Side-chain swaps in an antibody against YgiN

The surface that this antibody Fv covered on the quinol monooxygenase YgiN, from Flavobacterium, ran from an acidic loop, along one face of a helix, to the edge of a strand. All structures and binding outcomes described here were computational predictions, and none came from an assay.

Target sequence: MNKTINLRVKRDVDRDIELKILKLKGSLITKGYTEIIHIADENEDFYLNSFSTSPDHKKEAEDFILDYISNNNLADTITLVSTKN

Starting antibody: VH: QVQLVESGGGVVRPGRSLRLSCAASGFTLSDYYMNWVRQAPGKGLEWVAYISHGSLKTYYRDSVKGRFTISRDDSKNTLYLQMNSLRTEDTAVYYCARFTTGPDSDTGEFVKEAVWGLGTTVTVSS VL: DIVMTQSPLSLSVTPGEPASISCRSSQSYVDNNGMDFVDWYLQKPGHSPQLLIYLNSFRASGVPDRFSGSGSGTEYTLKISRVEAEDVGVYYCMQETPDQITFGQGTKLEIK

The two are predicted to dock like this:
């Protein structure tokens, strides 16, 4: 049974931040947590990014995301969202 | 259908000015980073400048900084490159280009897309 | 400024045979997890460039799986597993950083 991970991502960011967001998304795919990341509008300020992963990978993927946010000072830009699985 | 059409190229002497235009259709230009890229005759691609969405930040290659200005007019959905103090080494085909990363319009999947115009030719010659 | 250096600058390949193009960046843009901001473009004769590969290893929409990208740090490679006649043109690597974009010099691919 696959699990869903949701990220809230700020829309209007400077280019250096945009490149960091792009690298996070590409890394999730390269590490094998997902093949696809879906992007939807949430509101005027944010996108909702979502993907499915295996139950075995969910904690590892979330830990990777949180470490990436911390190491790149993205706390104001990317939020790991608690939603249903 | 997304389309970019450049205009304003021509033949000018060194030291003169030209303004290039890039008319965008099928999308709102101010929502995207927009670029100018040039290609000298028989040579490779060379990035010239870009303008960010939102805060209107601009960036230039060193060899054109202070001489060229990228701008846009949102009411006309048109990108511009003002080229002052033109030099013979500025001779090239000039492309406008949109490089975007975001959802595929059909699937919603994360992808990167590049849209290029057909180019407009600038010749700087004595 | 970052310099992207391609090799070879010209290739002549028999149809059905593999081809490999390398690109070296004068400096690494930070991390080594294989997700570098390197793109590959093909410019067919008489056309505007078209995107083949982005983020080093992702194929753009509609690009056949015979095209692949790899590399990290300062060294990047585009591979074509079986060259076809429609692959003729000039291939460019491109690197993005927050304040500039840099293309390689191009590699012309021809069919023998």
């Amino acid at each position: 049974m696959n699990k869903t991970i949701n990220l809230r991502v700020k829309r209007d960011v400077d280019r250096d931040i945009e490149l960091k967001i792009l690298k996070l998304k590409g890394s999730l795919i390269t590490k094998g947590y997902t093949e696809i990341i879906h992007i939807a509008d949430e509101n005027e300020d944010f996108y909702l990014n979502s993907f499915s992963t295996s139950p075995d990978h969910k904690k590892e993927a979330e830990d990777f995301i949180l470490d990436y946010i911390s190491n790149n000072n993205l706390a104001d830009t990317i939020t790991l969202v608690s939603t249903k699985n | 259908q997304v389309q970019l059409v450049e205009s304003g190229g021509g033949v000018v002497r060194p030291g003169r000015s030209l303004r290039l235009s890039c008319a965008a259709s099928g999308f709102t230009l101010s929502d995207y980073y927009m670029n100018w890229v040039r290609q000298a005759p028989g040579k490779g691609l060379e990035w010239v400048a870009y303008i960010s969405h939102g805060s209107l930040k601009t960036y230039y290659r060193d060899s054109v900084k202070g001489r060229f200005t990228i701008s846009r007019d949102d009411s006309k959905n048109t990108l511009y490159l003002q080229m002052n103090s033109l030099r013979t080494e500025d001779t090239a085909v000039y492309y406008c280009a949109r490089f975007t990363t975001g959802p595929d319009s059909d699937t919603g999947e994360f992808v990167k897309e590049a849209v290029w115009g057909l180019g407009t030719t600038v010749t700087v010659s004595s | 400024d970052i310099v992207m250096t391609q090799s070879p600058l010209s290739l002549s390949v028999t149809p059905g045979e593999p081809a490999s193009i390398s690109c070296r960046s004068s400096q690494s843009y930070v991390d080594n997890n294989g997700m570098d901001f390197v793109d590959w473009y093909l410019q067919k004769p008489g056309h505007s460039p078209q995107l083949l590969i982005y983020l080093n290893s992702f194929r753009a929409s509609g690009v056949p799986d015979r095209f692949s990208g790899s590399g990290s740090g300062t060294e990047y490679t585009l591979k074509i597993s079986r060259v076809e006649a429609e692959d003729v043109g000039v291939y460019y690597c491109m690197q993005e950083t927050p304040d500039q974009i840099t293309f390689g010099q191009g590699t012309k691919l021809e069919i023998k």

Antibody residues carry the prefix HC (heavy chain) or LC (light chain), and residues without a prefix belong to the target. Numbering is sequential along each chain and follows no antibody scheme. Each round altered the baseline, meaning the best design up to that point.

Round 1 tested HC Tyr50Phe/HC Glu109Asp/LC Thr97Asn. HC Tyr50 had rested against Arg15 and HC Glu109 against Ile36, while LC Thr97 had only grazed Arg15 and Leu19. Predicted binding by this variant trailed that of the baseline. It could not be placed reliably on the target, so the loss could not be traced to any one swap.

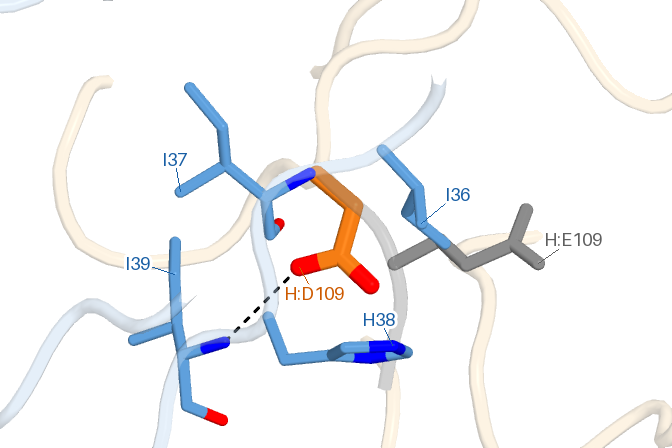
HC Glu109Asp beside target Ile36, Ile37, His38 and Ile39, with the old side chain in gray, the new one in orange and target residues in blue. The close-ups each come from a single predicted structure, whose polar contacts are dashed; the discussion ignores those that don't recur across predictions.

Round 2 made the single swap LC Phe58Gln, replacing a ring that lay against Ile29 on the helix. Modeling suggested that the swap loosened binding relative to the baseline. The variant's position was uncertain, but a polar amide was plausibly a poorer partner for isoleucine in this setting.

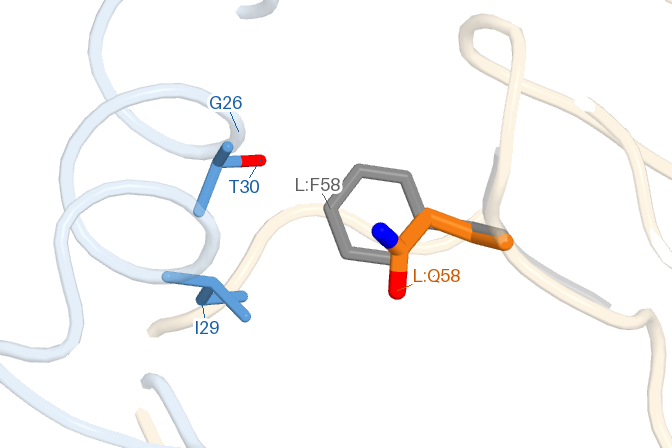
LC Phe58Gln, laid onto the earlier design's pose, near target Gly26, Ile29 and Thr30.

Round 3 tested HC Tyr33Asp/HC Phe110Tyr. HC Tyr33 had contacted Arg15 and Glu18, with hydrogen bonds to Glu18 and the backbone of Val13 and Arg15. HC Phe110 had nestled among Leu22, Lys25, Ile37 and Ile39, its backbone paired with that of Ile37. In this variant, the antibody's predicted hold on the target was weaker. No dependable complex emerged. Either removing the first ring or adding a hydroxyl to the second could have been responsible.

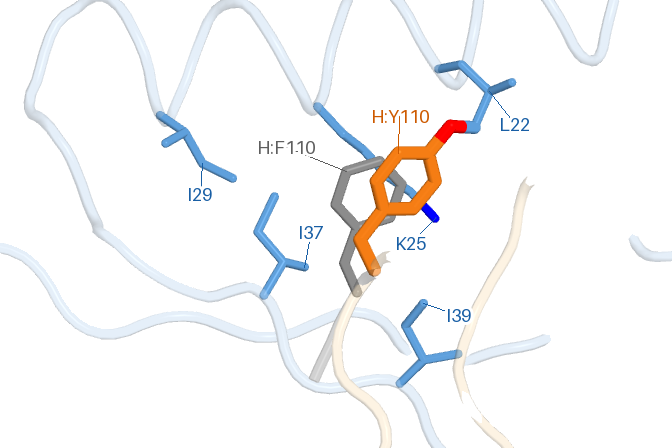
HC Phe110Tyr among target Leu22, Lys25, Ile29, Ile37 and Ile39.

In round 4 the antibody was altered by HC Ser52Asp, at a CDR-H2 position that had made no lasting target contact. Its computed grip was thereby tightened, and the variant became the baseline. The aspartate lay against Asp14 and accepted a hydrogen bond from the backbone of Arg15, while HC Gly54 and HC Ser55 gained hydrogen bonds to Asp14. Backbone NH groups at the start of a helix are good partners for a carboxylate, and this network probably outweighed the repulsion from Asp14.

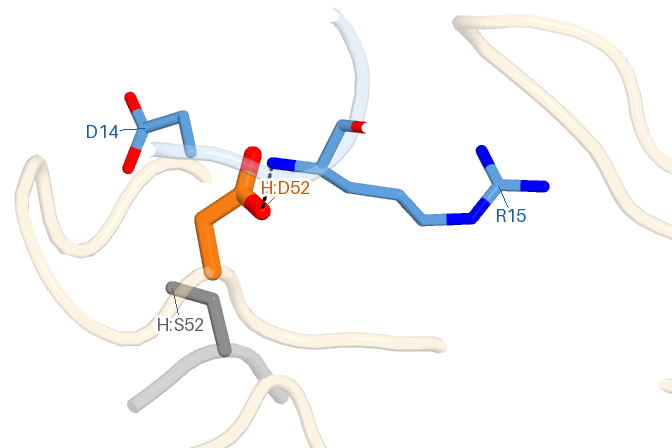
HC Ser52Asp beside target Asp14 and Arg15.

Round 5 tested HC Gly54Val/LC Phe58Gln. The glycine's backbone had bonded to Asp14, and in this baseline the phenylalanine covered Gly26, Ile29 and Thr30. With the pair, predicted affinity fell. HC Val54 kept the backbone bond and reached Asp12 and Val13, but LC Gln58 found no stable partner and LC Met35 left Thr30. The packing lost on the helix may have cost more than the loop gained.

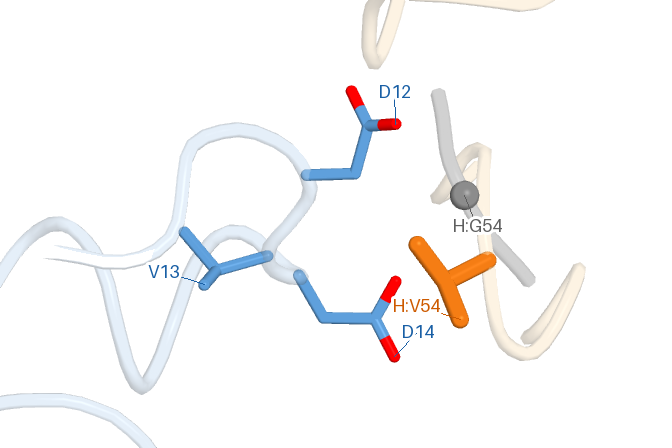
HC Gly54Val beside target Asp12, Val13 and Asp14.

Round 6 made the swap HC Thr107Gln in CDR-H3, where the threonine had only brushed His38. Computed binding fell far behind that of the baseline. The variant had no trustworthy pose, and so slight a contact did not explain the loss. The branched threonine may have helped shape the loop that met the target strand.

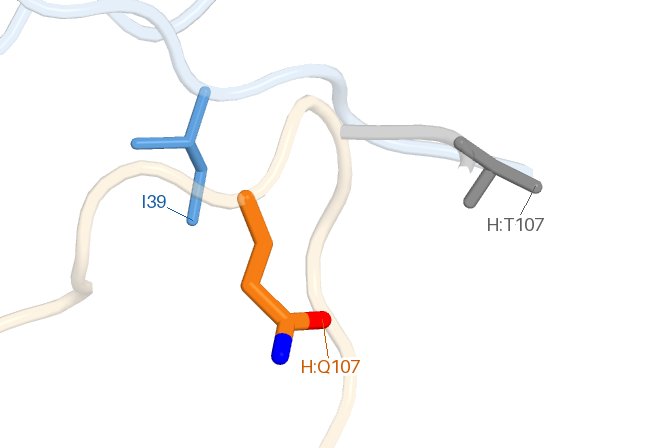
HC Thr107Gln, laid onto the earlier design's pose, near target Ile39.

Round 7 tested HC Tyr50Arg/HC Thr100Ser/LC Glu96Asp. HC Tyr50 had leaned on Arg15 and hydrogen-bonded to it, HC Thr100 had skimmed Glu18, and LC Glu96 had formed a salt bridge with Arg15 while touching Leu19. The modeled complex suggested that these swaps loosened binding. LC Asp96 kept the glutamate's contacts and HC Ser100 made no persistent ones, while HC Arg50 set a positive charge beside Arg15. HC Asp52 lost its backbone bond to Arg15, although HC Tyr33 gained bonds to that stretch of backbone. Repulsion between the arginines was a likely cause, but that swap was not tested alone.

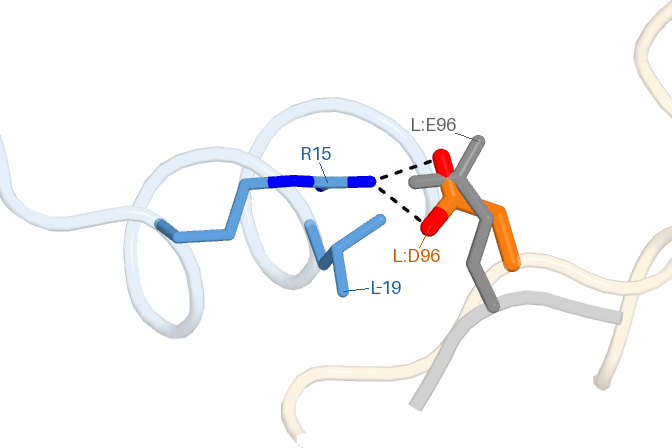
LC Glu96Asp beside target Arg15 and Leu19.

Round 8 combined HC Thr107Asn/HC Phe110Tyr/LC Thr97Ser. HC Thr107 had grazed His38, HC Phe110 had filled the space among Leu22, Lys25, Ile29, Ile37 and Ile39, and the backbone of LC Thr97 had bonded to Arg15. The variant's predicted hold was weaker. Both threonine replacements behaved as before, but HC Tyr110 kept only Lys25 and Ile39 and lost the backbone pairing with Ile37. The largely hydrophobic site probably accommodated the hydroxyl poorly, though the other swaps may have contributed.

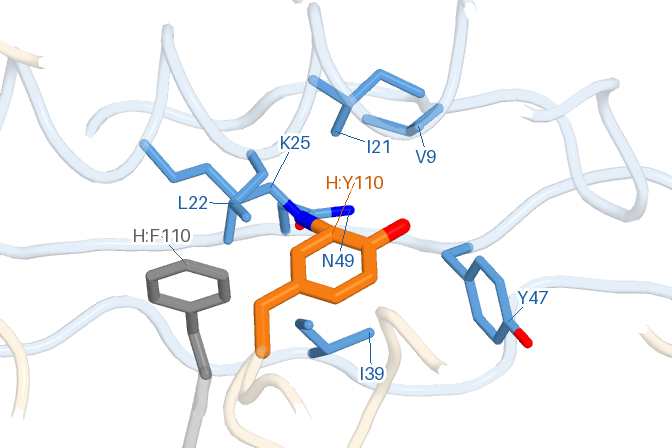
HC Phe110Tyr with target residues including Ile21, Leu22, Lys25 and Ile39.

In round 9 the antibody was altered by HC Asp52Phe/LC Phe37Tyr/LC Leu55Val. HC Asp52 had engaged Asp14 and the Arg15 backbone, LC Phe37 had covered Leu19, Leu22 and Lys23, and LC Leu55 had touched Leu22. The computed grip was greatly loosened, and no reliable pose was found. Phenylalanine could not supply the aspartate's hydrogen bond, and the LC swaps may have disturbed packing on the helix, but their shares could not be separated.

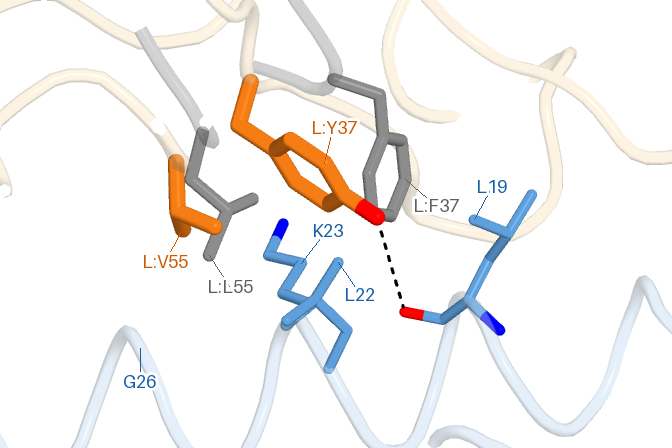
LC Phe37Tyr/LC Leu55Val beside target Leu19, Leu22, Lys23 and Gly26.

Round 10 tested HC Ser55Tyr, replacing a serine that had bonded to Asp14 through both backbone and side chain. With this swap, predicted affinity dropped. The tyrosine made no lasting contact, HC Gly54 lost its bond to Asp14, and HC His53 left Asp12. A salt bridge from HC Lys57 to Asp14 appeared, but the ring seemed too bulky for this closely fitted turn.

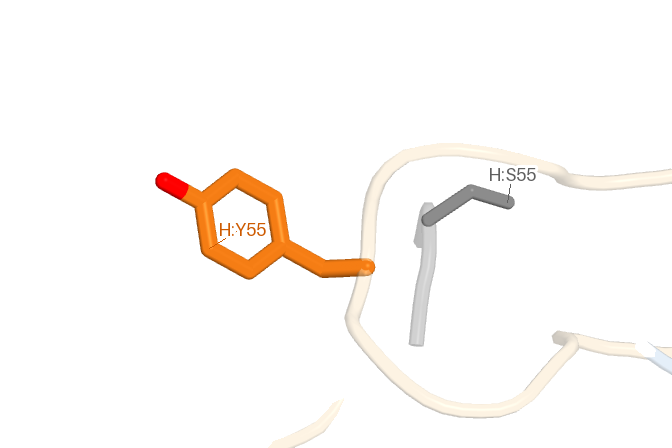
HC Ser55Tyr, with the earlier antibody laid onto the variant's pose.

Round 11 tried HC Ser55His at the same Asp14-bonded serine. Predicted binding trailed that of the baseline by a wide margin. The histidine touched Asp14 and hydrogen-bonded to it, and HC Lys57 again formed its salt bridge, but the backbone bonds from HC positions 54 and 55 were gone. Both larger residues thus appeared to disrupt the turn, although the contacts did not explain why histidine cost more.

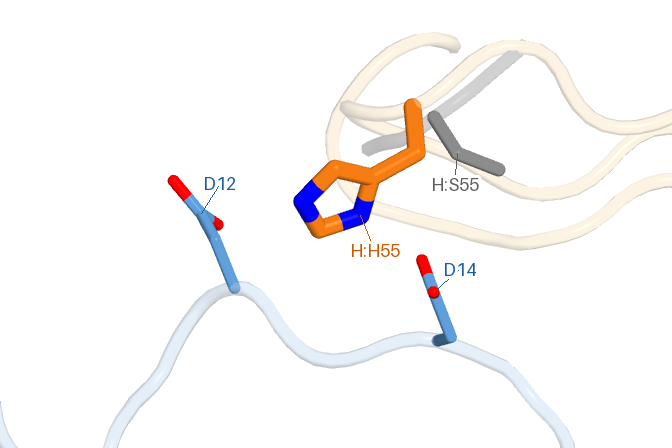
HC Ser55His beside target Asp12 and Asp14.

Round 12 tested HC Thr101Asp/LC Asn33Asp. HC Thr101 had touched Leu22 and bonded through its backbone to Glu18, while LC Asn33 had barely reached Ser27 and Lys31. The modeled complex suggested that the pair tightened binding, and both swaps entered the baseline. LC Asp33 formed a salt bridge with Lys23. HC Asp101 stayed on Leu22 but lost the backbone bond and sat near the like charge of Glu18. The salt bridge was the visible gain, yet this round alone could not assign the credit.

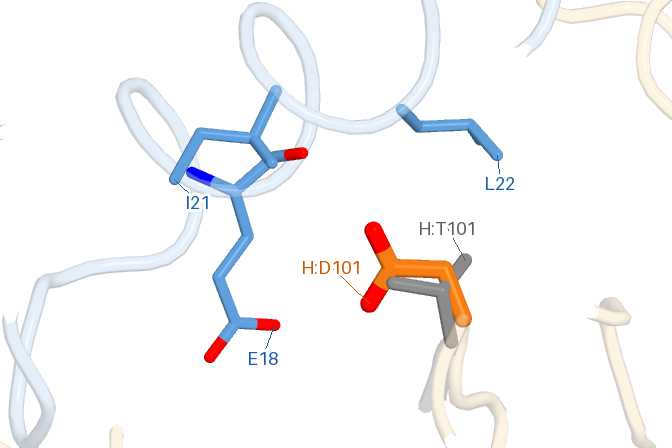
HC Thr101Asp beside target Glu18, Ile21 and Leu22.

Round 13 combined HC Gly54Val/LC Asp33Asn/LC Phe58Gln. In this baseline HC Gly54 only skimmed Asp12 and Asp14, LC Asp33 paired with Lys23, and LC Phe58 covered Gly26, Ile29 and Thr30. The variant's predicted hold was much stronger, and it became the baseline. HC Val54 settled against Asp12 and Val13 with a backbone bond to Asp14, LC Asn33 met Tyr68, and LC Gln58 just brushed Ile29. LC Phe37 and LC Leu55 gained contact with Gly26, while LC Met35 left Lys23 and Gly26 and LC Phe37 left Leu19.

This design differed from the unsuccessful round 5 variant only by HC Thr101Asp. That aspartate therefore appeared to help in this combination, despite its closeness to Glu18 and for reasons its contacts did not reveal. Swaps rejected in one background could evidently belong to a better design in another.

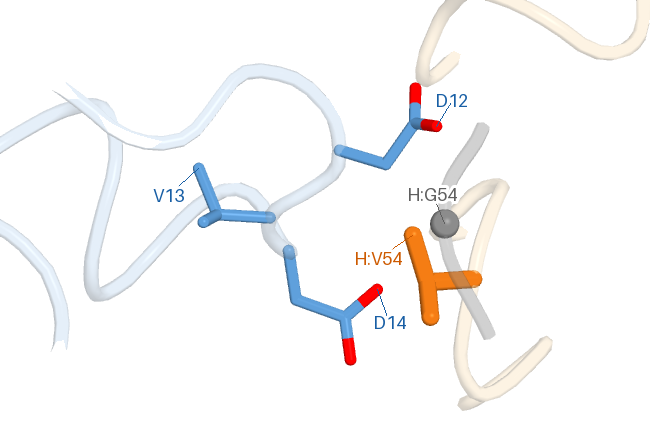
HC Gly54Val next to target Asp12, Val13 and Asp14.

In round 14 the antibody was altered by HC Tyr33Phe/HC Asp52Ser/HC Val54Gly. HC Tyr33 had rested on Arg15, HC Asp52 had bonded to its backbone, and HC Val54 had engaged Asp12, Val13 and Asp14. The computed grip was sharply loosened, and the complex could not be modeled with confidence. Dismantling the CDR-H2 network was a reasonable explanation given round 4, although loss of the tyrosine hydroxyl could also have mattered.

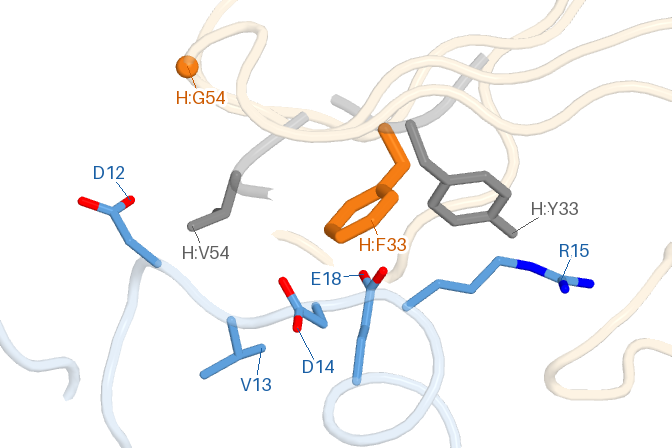
HC Tyr33Phe/HC Val54Gly near target Asp12, Val13, Asp14, Arg15 and Glu18.

Round 15 made the swap HC Gly108Ser, at a glycine whose backbone had paired with that of Ile39. With it, predicted affinity fell steeply. The backbone bond survived, so the contacts offered no explanation. Glycine can adopt backbone angles that strain other residues, and CDR-H3 may have needed that freedom.

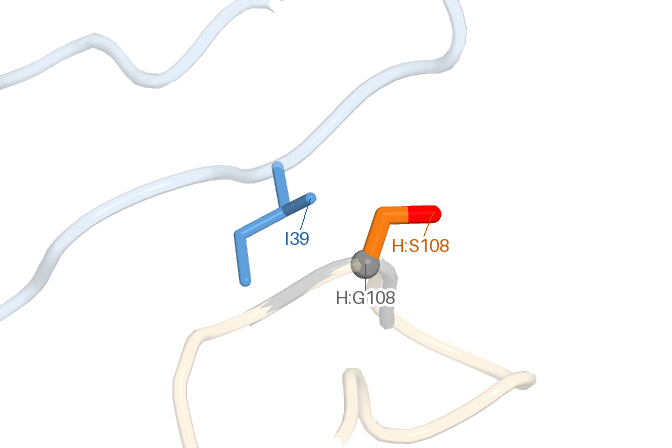
HC Gly108Ser beside target Ile39.

The best design overall came from round 13. It carried HC Ser52Asp/HC Gly54Val/HC Thr101Asp/LC Phe58Gln, had a confidently modeled interface, and was predicted to bind far better than the start.

Final antibody: VH: QVQLVESGGGVVRPGRSLRLSCAASGFTLSDYYMNWVRQAPGKGLEWVAYIDHVSLKTYYRDSVKGRFTISRDDSKNTLYLQMNSLRTEDTAVYYCARFTDGPDSDTGEFVKEAVWGLGTTVTVSS VL: DIVMTQSPLSLSVTPGEPASISCRSSQSYVDNNGMDFVDWYLQKPGHSPQLLIYLNSQRASGVPDRFSGSGSGTEYTLKISRVEAEDVGVYYCMQETPDQITFGQGTKLEIK

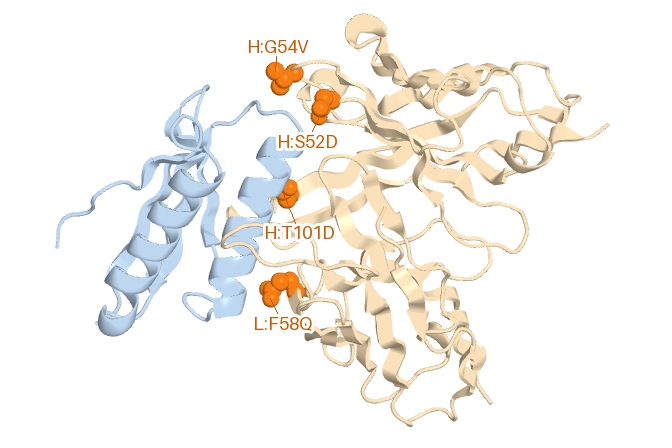
The whole final complex, with the target in pale blue, the antibody in pale orange and the side chains that differ from the start as orange spheres.

At the target's acidic loop and the start of its helix, the predictions favored a compact hydrogen-bonding turn, with aspartate at HC 52, serine at HC 55 and, in the best combination, valine at HC 54. Arg15 was best surrounded by HC Tyr33, HC Tyr50 and the acidic LC Glu96. Along the helix, the favored design kept hydrophobic LC Phe37 and LC Leu55 and placed HC Asp101 against Leu22, and glutamine at LC 58 succeeded only in that company. At the strand, the predictions favored phenylalanine at HC 110 and glycine at HC 108, paired through their backbones with Ile37 and Ile39, with threonine kept at HC 107. They argued against bulky residues at HC 55, serine at HC 108 and glutamine at HC 107 and, less certainly because those swaps came in groups, against a positive charge beside Arg15 or a hydroxyl on the HC 110 ring.